The starting design is a 94-residue minibinder that rests its second, fourth and fifth helices against a mostly helical face of its target, a HEPN domain-containing protein from Cytophagales. All structures and binding outcomes here are predictions drawn from modelled interfaces, not measurements.

Target: MNDIIAKYLERAESALDAADVLLENDQNLALANRSYYAIFYCICALLLTERIVTKKHEGARVKFHELFVKTGRFSKDAGRMLERNFEARQSADYDMETEITKEQAQLLLHDARAFYQLTLDYFTQHPPVENQ

Starting design: NDDDADDDELGGSKAQRKAQRKIRRKLYKKAVKYIAKQEPKNLKEKKKVAKRIKKMFKKNGVLTKRSRAIIYDLILELTGGAQEEFWDAAEADD

Computed backbone of the complex, before any changes:
Amino acid sequence: MNDIIAKYLERAESALDAADVLLENDQNLALANRSYYAIFYCICALLLTERIVTKKHEGARVKFHELFVKTGRFSKDAGRMLERNFEARQSADYDMETEITKEQAQLLLHDARAFYQLTLDYFTQHPPVENQ
Amino acid sequence: NDDDADDDELGGSKAQRKAQRKIRRKLYKKAVKYIAKQEPKNLKEKKKVAKRIKKMFKKNGVLTKRSRAIIYDLILELTGGAQEEFWDAAEADD
């Protein structure tokens, strides 16, 4: 469990680092996908603390809201960071004319970095159980 | 500061670390363009592109654990496909 959580968090950090490169190179649609994936990896790590393993985006989003936002473990603002990033990724998938401005890309990445930091803070306050 | 991990792995004087960061930024720009030009379609082609980009970073003295991870994510994002399969295969080559 602890090793898998660490791997998800490493993948989240890598996605954020790649998103920075994509921003610098005007790849805003690609950035939106990497930004969302960073949040998704954080959610996967969090759900593992509840013994939930899922690779389905809709299931993961629903469980995160249910177990972490509705309970107050994460703020409603954190939930909105997730939803803004999800909606941006969905728009890119379903609308061939989707364009993401640099300002919009910066906001998405800011959300994802904030979410990542909130996730790190959560694990500092609630270290994963190693025993058993 | 993300650059600290690369600096720790590569070492060097303050001037050398500044030059290395500038080189990395230029090489990431080249990598984005190269991936877009190659348009790799399958796992074999993506691994070949990854090896080429890693060789470029190594030749310039800036290949690190962090830069490898960024290279893999850039390829996955710009070309799509099965994310977990590619990542695992690329790490096995390291």
């Amino acid at each position: 469990m602890n090793d898998i959580i660490a791997k998800y968090l490493e993948r989240a950090e890598s996605a954020l680092d790649a998103a920075d490169v994509l921003l610098e190179n005007d790849q805003n649609l690609a950035l939106a996908n990497r930004s969302y994936y960073a949040i998704f990896y954080c959610i996967c790590a969090l759900l593992l603390t509840e013994r939930i393993v899922t690779k389905k985006h809709e299931g993961a989003r629903v469980k995160f809201h249910e177990l972490f936002v509705k309970t107050g473990r994460f703020s409603k603002d954190a939930g909105r960071m997730l939803e803004r990033n999800f909606e941006a990724r969905q728009s890119a998938d379903y609308d061939m004319e989707t364009e993401i401005t640099k300002e919009q890309a910066q906001l998405l990445l800011h959300d994802a970095r904030a979410f990542y930091q909130l996730t790190l803070d959560y694990f500092t306050q609630h270290p994963p159980v190693e025993n058993q | 500061n993300d650059d600290d991990a690369d600096d720790d792995e590569l070492g060097g004087s303050k001037a050398q670390r500044k030059a290395q960061r500038k080189i990395r930024r230029k090489l990431y720009k080249k990598a984005v363009k190269y991936i877009a030009k190659q348009e790799p379609k399958n796992l074999k082609e993506k691994k070949k592109v990854a090896k080429r980009i890693k060789k470029m970073f190594k030749k310039n003295g800036v290949l690190t654990k962090r830069s490898r991870a960024i290279i893999y994510d850039l390829i996955l994002e710009l070309t799509g496909g099965a994310q977990e399969e590619f990542w695992d295969a690329a790490e096995a080559d390291d």

The binder's fourth helix forms the middle of the interface, running from target Ser14 and Asp17 to Leu22 and Arg34. The second helix flanks it around target Val21, Glu24 and Asn25, and the fifth reaches target Arg11 and Tyr41. Each step edits one binder residue in the best design so far.

The first step puts glutamine in place of Glu77, a fourth-helix residue that lies against target Ala30, hydrogen-bonds to Asn33 and forms a salt bridge with Arg34. With the starting design as the baseline, predicted affinity stays about level. Glutamine keeps the packing and hydrogen bond without the charge, so the salt bridge seems to add little. The edit is not kept.

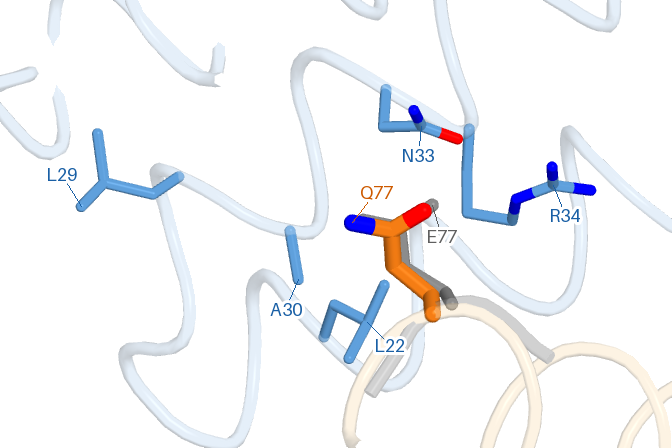
Glutamine (orange) in place of Glu77 (gray), with target residues including Ala30, Asn33 and Arg34 in blue. Each close-up shows one of several predicted models, with close polar atoms joined by dashes; a bond that most other predictions lack is treated as absent in the text.

The next step tries proline in place of Arg66, which forms a salt bridge from the fourth helix to target Asp17. Following this edit, the target is expected to be bound far more weakly. No reliable bound arrangement emerges. Proline removes the positive charge and can distort a helix, and either effect could be responsible. Arginine stays.

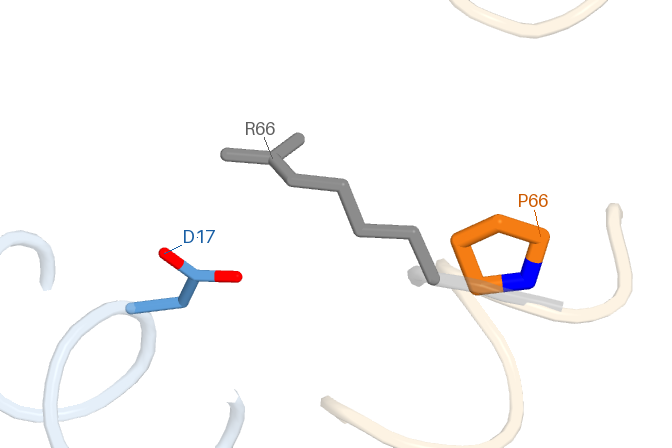
Proline in place of Arg66, overlaid on the earlier design's pose beside target Asp17.

Further along that helix, arginine goes in place of Leu74, which nestles against target Val21 and Leu22. Modelling suggests far poorer binding, and the edit is dropped. The variant cannot be placed with confidence, probably because a long, charged side chain is a poor match for this hydrophobic patch.

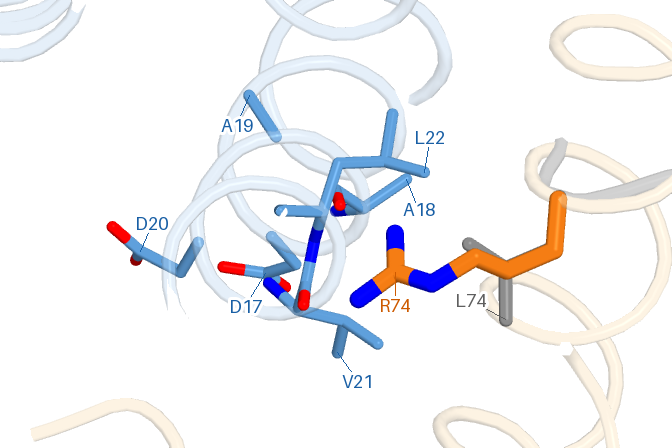
Arginine in place of Leu74, overlaid on the earlier pose near target Ala18, Val21 and Leu22.

In the second helix, histidine is tried in place of Arg25, the salt-bridge partner of target Glu24. The edit lowers predicted affinity and is set aside. How this variant sits is uncertain, but histidine, shorter and mostly uncharged, may lose the bridge while offering nothing in return.

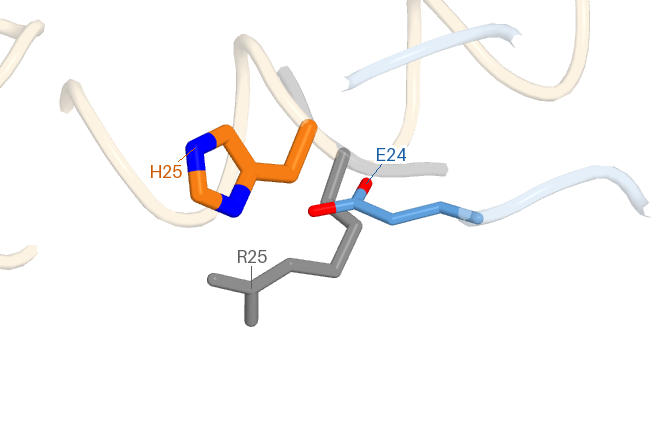
Histidine in place of Arg25, with target Glu24.

Next comes asparagine in place of Ala69, a fourth-helix residue whose backbone hydrogen-bonds to target Ser14. The target is predicted to be bound far better, making this the best design so far. Asparagine preserves the backbone bond and adds a hydrogen bond to target Glu10. Elsewhere, binder Gln83 gains a hydrogen bond to target Arg34 and binder Glu84 a salt bridge to target Arg11, while binder Val32 leaves target Gln27. The amide reaches a polar partner that a methyl group cannot use, and may also help seat the fifth helix.

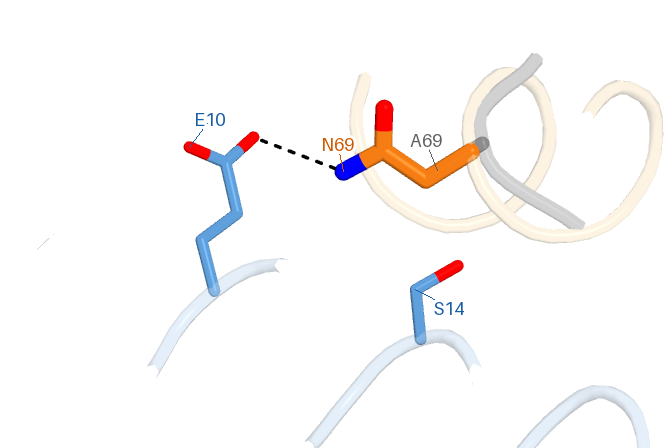
Asparagine in place of Ala69, with target Glu10 and Ser14.

With Asn69 carried forward, isoleucine goes in place of Val32, which leans on target Asn25 from the second helix. The calculation suggests better binding, and this becomes the best design so far. Isoleucine meets the same residue, and its extra carbon may make the fit snugger, though the contacts alone do not show this. Binder Asp2 also comes close to target Arg113 and Asp17, a mixture of attraction and repulsion.

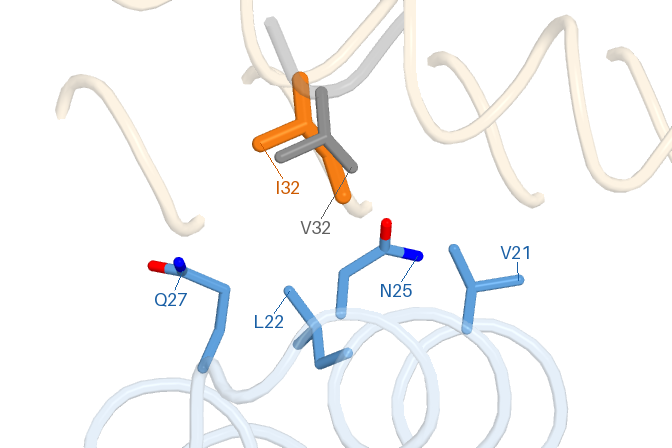
Isoleucine in place of Val32, among target Val21, Leu22, Asn25 and Gln27.

The following step puts glutamate in place of Asp73, which sits mid-interface against target Ala18, hydrogen-bonding to Ser14 and pairing with Arg34. Against the best design so far, computed affinity remains near baseline. Glutamate keeps the salt bridge and rests on target Ser14, Ala15 and Ala18, but loses the hydrogen bond. There appears to be room for either acid, and aspartate is retained.

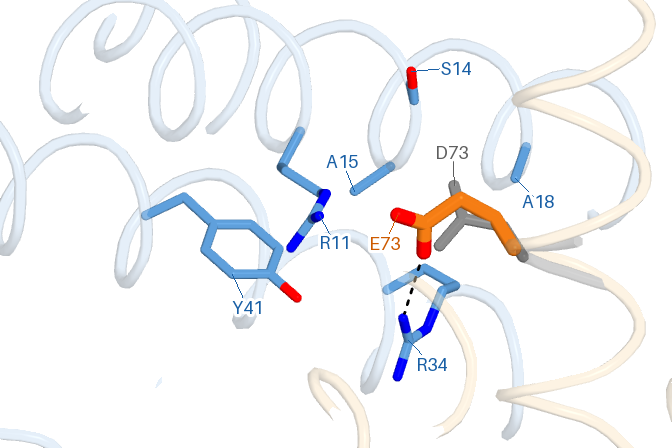
Glutamate in place of Asp73, near target Ser14, Ala15, Ala18 and Arg34.

In the fifth helix, glutamate goes in place of Asp88, which pairs with target Arg11. The target is expected to be bound about as well as before. Glutamate finds no lasting partner, which implies that this salt bridge is dispensable. The edit is not carried forward.

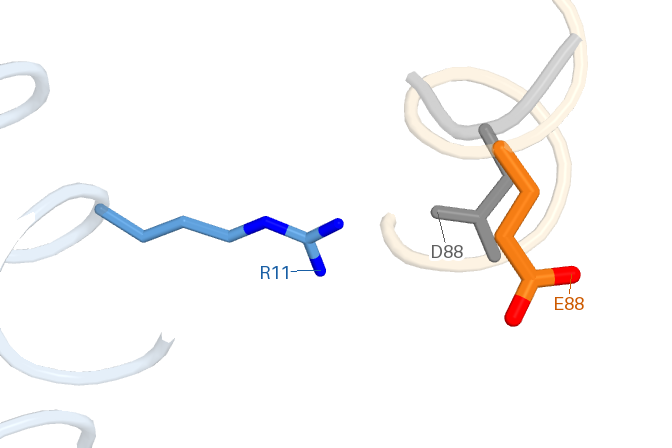
Glutamate in place of Asp88, with target Arg11.

Serine is then tried in place of Asp2, a loop residue that pairs with target Arg113 but lies near the like charges of Asp17 and Asp20. Modelling suggests essentially unchanged binding. Serine only grazes target Asp17, and removing attraction and repulsion together may roughly cancel out. Aspartate remains.

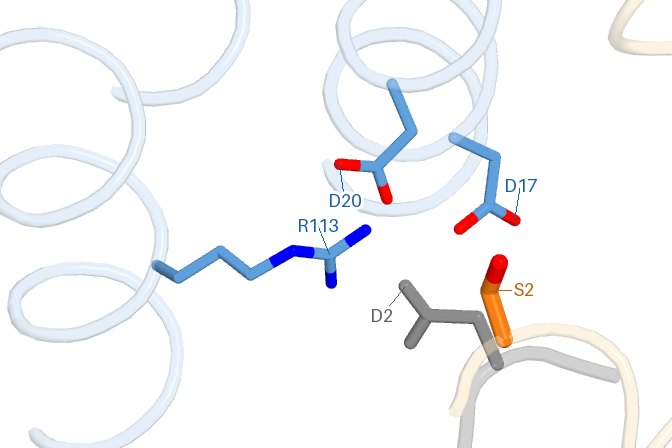
Serine in place of Asp2, with target Asp17, Asp20 and Arg113.

Back in the fifth helix, arginine goes in place of Trp87, which lies across target Arg11 and Ser14. Predicted affinity holds near baseline, so tryptophan stays. Arginine still rests against target Arg11 despite their like charges, suggesting that the contact needs no aromatic ring. Nearby, target Lys7 switches its salt bridge from binder Glu91 to binder Asp88.

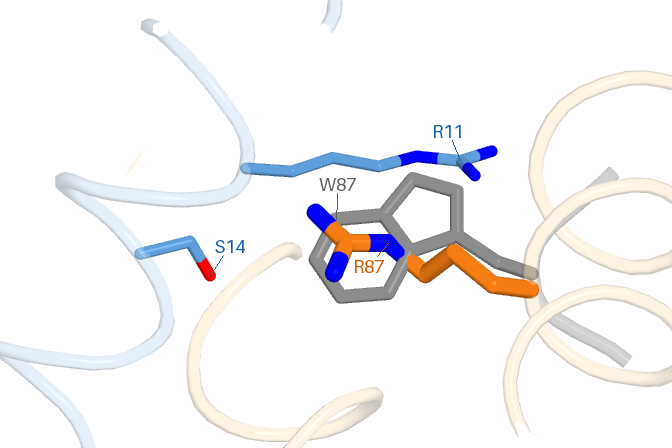
Arginine in place of Trp87, with target Arg11 and Ser14.

The next edit is leucine in place of Arg66, the partner of target Asp17. Following it, the target is predicted to be bound far worse, and the edit is dropped. As with proline, no dependable pose is found. Leucine is comfortable in helices, so the two results together point to the lost arginine and its salt bridge more than to backbone distortion.

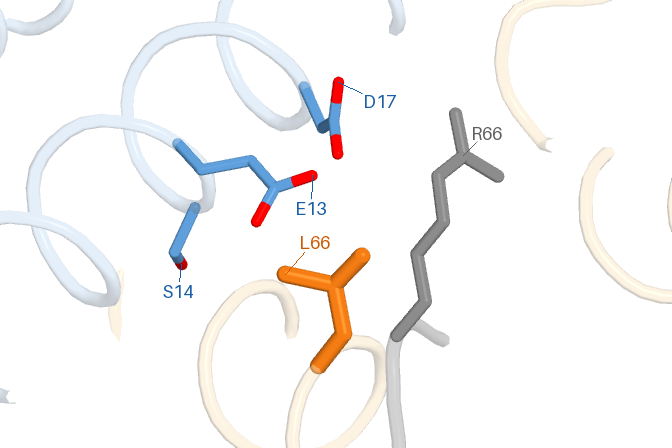
Leucine in place of Arg66, with target Glu13, Ser14 and Asp17.

Asparagine now goes in place of Glu91, a fifth-helix residue that bridges to target Lys7 and Arg11 while lying near the similarly charged Glu10. The calculation suggests much the same binding. Asparagine makes no stable contact, so the bridges may be worth little or be offset by the repulsion. Glutamate is retained.

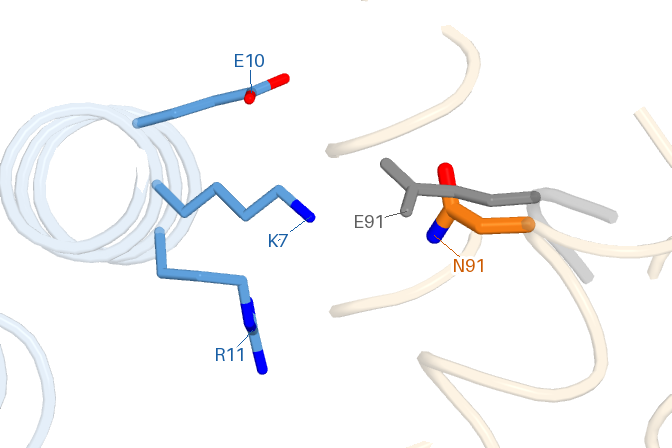
Asparagine in place of Glu91, with target Lys7, Glu10 and Arg11.

On the same helix, glutamate is tried in place of Gln83, which hydrogen-bonds to target Arg34 and lies against Tyr37. Computed affinity stays about level, and the edit is not kept. Glutamate forms a salt bridge with target Arg34, still meets Tyr37 and hydrogen-bonds to Tyr41. The cost of stripping water from a charged group may consume what these bonds provide.

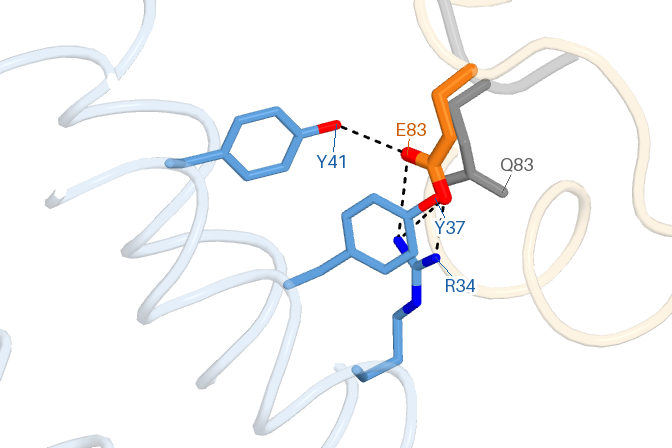
Glutamate in place of Gln83, with target Arg34, Tyr37 and Tyr41.

One position along, aspartate goes in place of Glu84, which at this stage only brushes target Arg11. The target is expected to be bound about as well as by the best design so far. Aspartate hydrogen-bonds to target Tyr41 and pairs with Lys55, while binder Arg68 pairs with target Glu10. The contacts do not explain why these additions bring no gain. Glutamate stays.

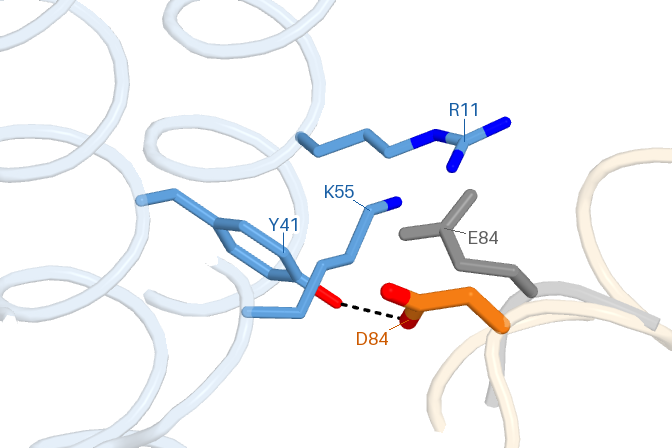
Aspartate in place of Glu84, with target Arg11, Tyr41 and Lys55.

The next step puts glycine in place of Glu77, still in contact with target Ala30, Asn33 and Arg34. Modelling suggests better binding, and this variant, which also carries Ile32 and Asn69, becomes the best design so far. Glycine hardly reaches those three residues, but new packing appears elsewhere: binder Ile32 on target Gln27, binder Asp73 on target Ala15, and binder Leu78 on target Leu22. Binder Asp88 loses its bridge to target Arg11. Since the similarly sized glutamine made little difference, the likely benefit is reduced bulk, which may let the helices settle closer despite glycine's usual cost to helix stability.

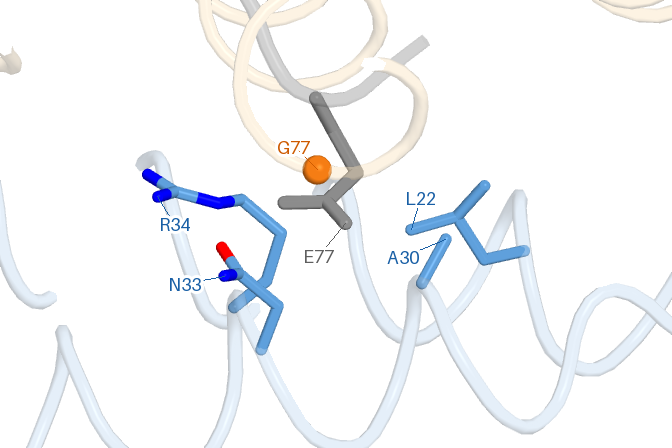
Glycine in place of Glu77, with target Leu22, Ala30, Asn33 and Arg34.

On this new background, arginine is again tried in place of Trp87, which rests on target Arg11. Predicted affinity remains near baseline, and tryptophan is kept. Arginine maintains the packing, and its repulsion may be balanced by gains elsewhere, including a restored bridge from binder Asp88 to target Arg11.

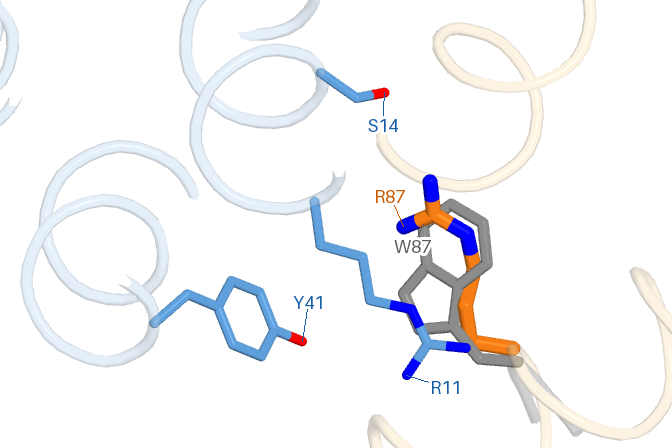
Arginine in place of Trp87, with target Arg11, Ser14 and Tyr41.

In the second helix, phenylalanine goes in place of Tyr28, which covers target Val21. The target is predicted to be bound about equally well. Phenylalanine makes the same contact, so the ring appears sufficient without the hydroxyl. Tyrosine remains.

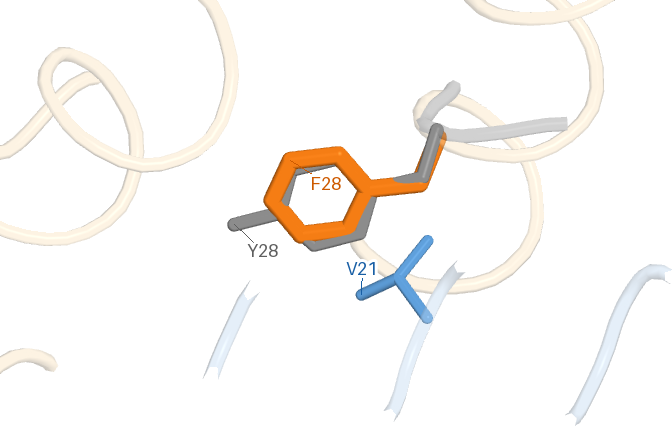
Phenylalanine in place of Tyr28, with target Val21.

Tryptophan is next tried in place of Arg25, which still pairs with target Glu24. The calculation suggests little change in binding, so arginine stays. The broad ring spreads over target Asp20, Val21 and Glu24. This packing plausibly repays the lost salt bridge in a way that the smaller histidine cannot.

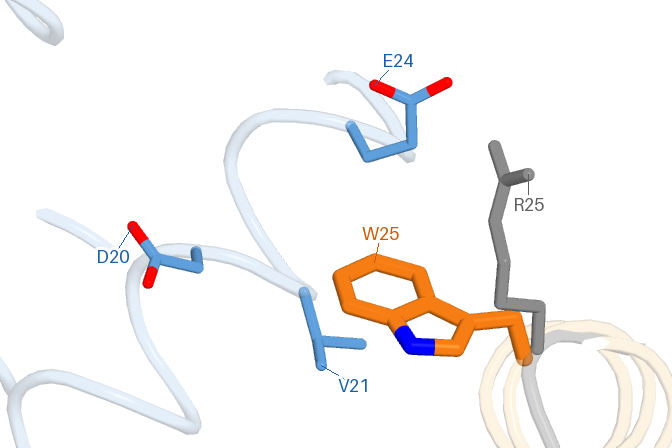
Tryptophan in place of Arg25, with target Asp20, Val21 and Glu24.

Another step puts aspartate in place of Gln83, the neighbour of target Arg34 and Tyr37. Computed affinity stays close to baseline, and the edit is not adopted. Aspartate pairs with target Arg34, lies against Tyr37 and Tyr41, and hydrogen-bonds to the latter. As with glutamate, the charge may cost about as much as it earns.

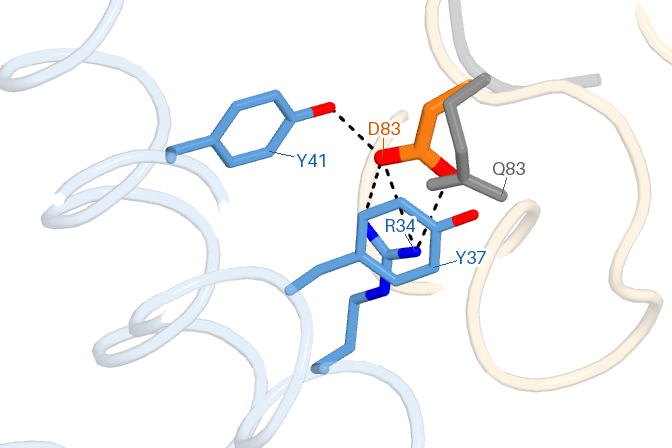
Aspartate in place of Gln83, with target Arg34, Tyr37 and Tyr41.

The best design overall has isoleucine in place of Val32, asparagine in place of Ala69 and glycine in place of Glu77. It is predicted to bind far better than the starting design, and its interface is modelled with confidence.

Final design: NDDDADDDELGGSKAQRKAQRKIRRKLYKKAIKYIAKQEPKNLKEKKKVAKRIKKMFKKNGVLTKRSRNIIYDLILGLTGGAQEEFWDAAEADD

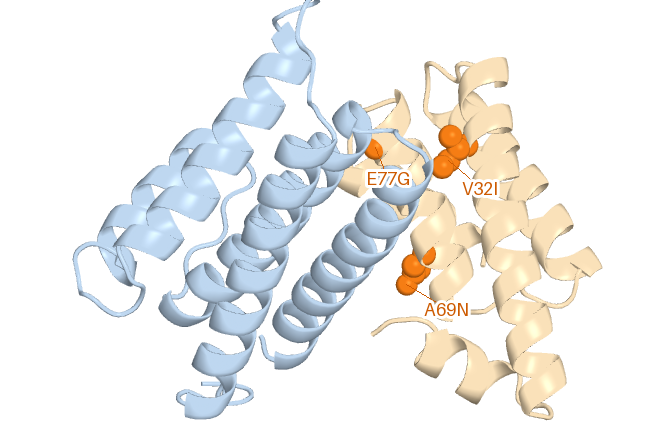
The final complex, with the target pale blue, the binder pale orange and side chains that differ from the start as orange spheres.

For this target, the predictions favor an interface carried by the binder's fourth helix, with arginine at 66 facing target Asp17 and a hydrophobic side chain at 74 covering target Val21 and Leu22. Either acid serves at 73, opposite target Arg34. Asparagine at 69 gives the largest predicted gain, although its hydrogen bond to target Glu10 is absent from the final model, where binder Lys65 pairs with that residue. At 77, glycine is favored over glutamate or glutamine, apparently because it lets its neighbours pack.

On the flanks, the predictions favor isoleucine over valine at binder position 32, beside target Asn25 and Gln27. They accept tyrosine or phenylalanine at 28, and at 25 a side chain large enough to pair with or cover target Glu24. The fifth helix and the loop at position 2 tolerate every edit tried, and extra polar contacts from that helix bring no clear benefit. The choices to avoid are proline or leucine at 66, arginine against the hydrophobic patch at 74, and histidine at 25.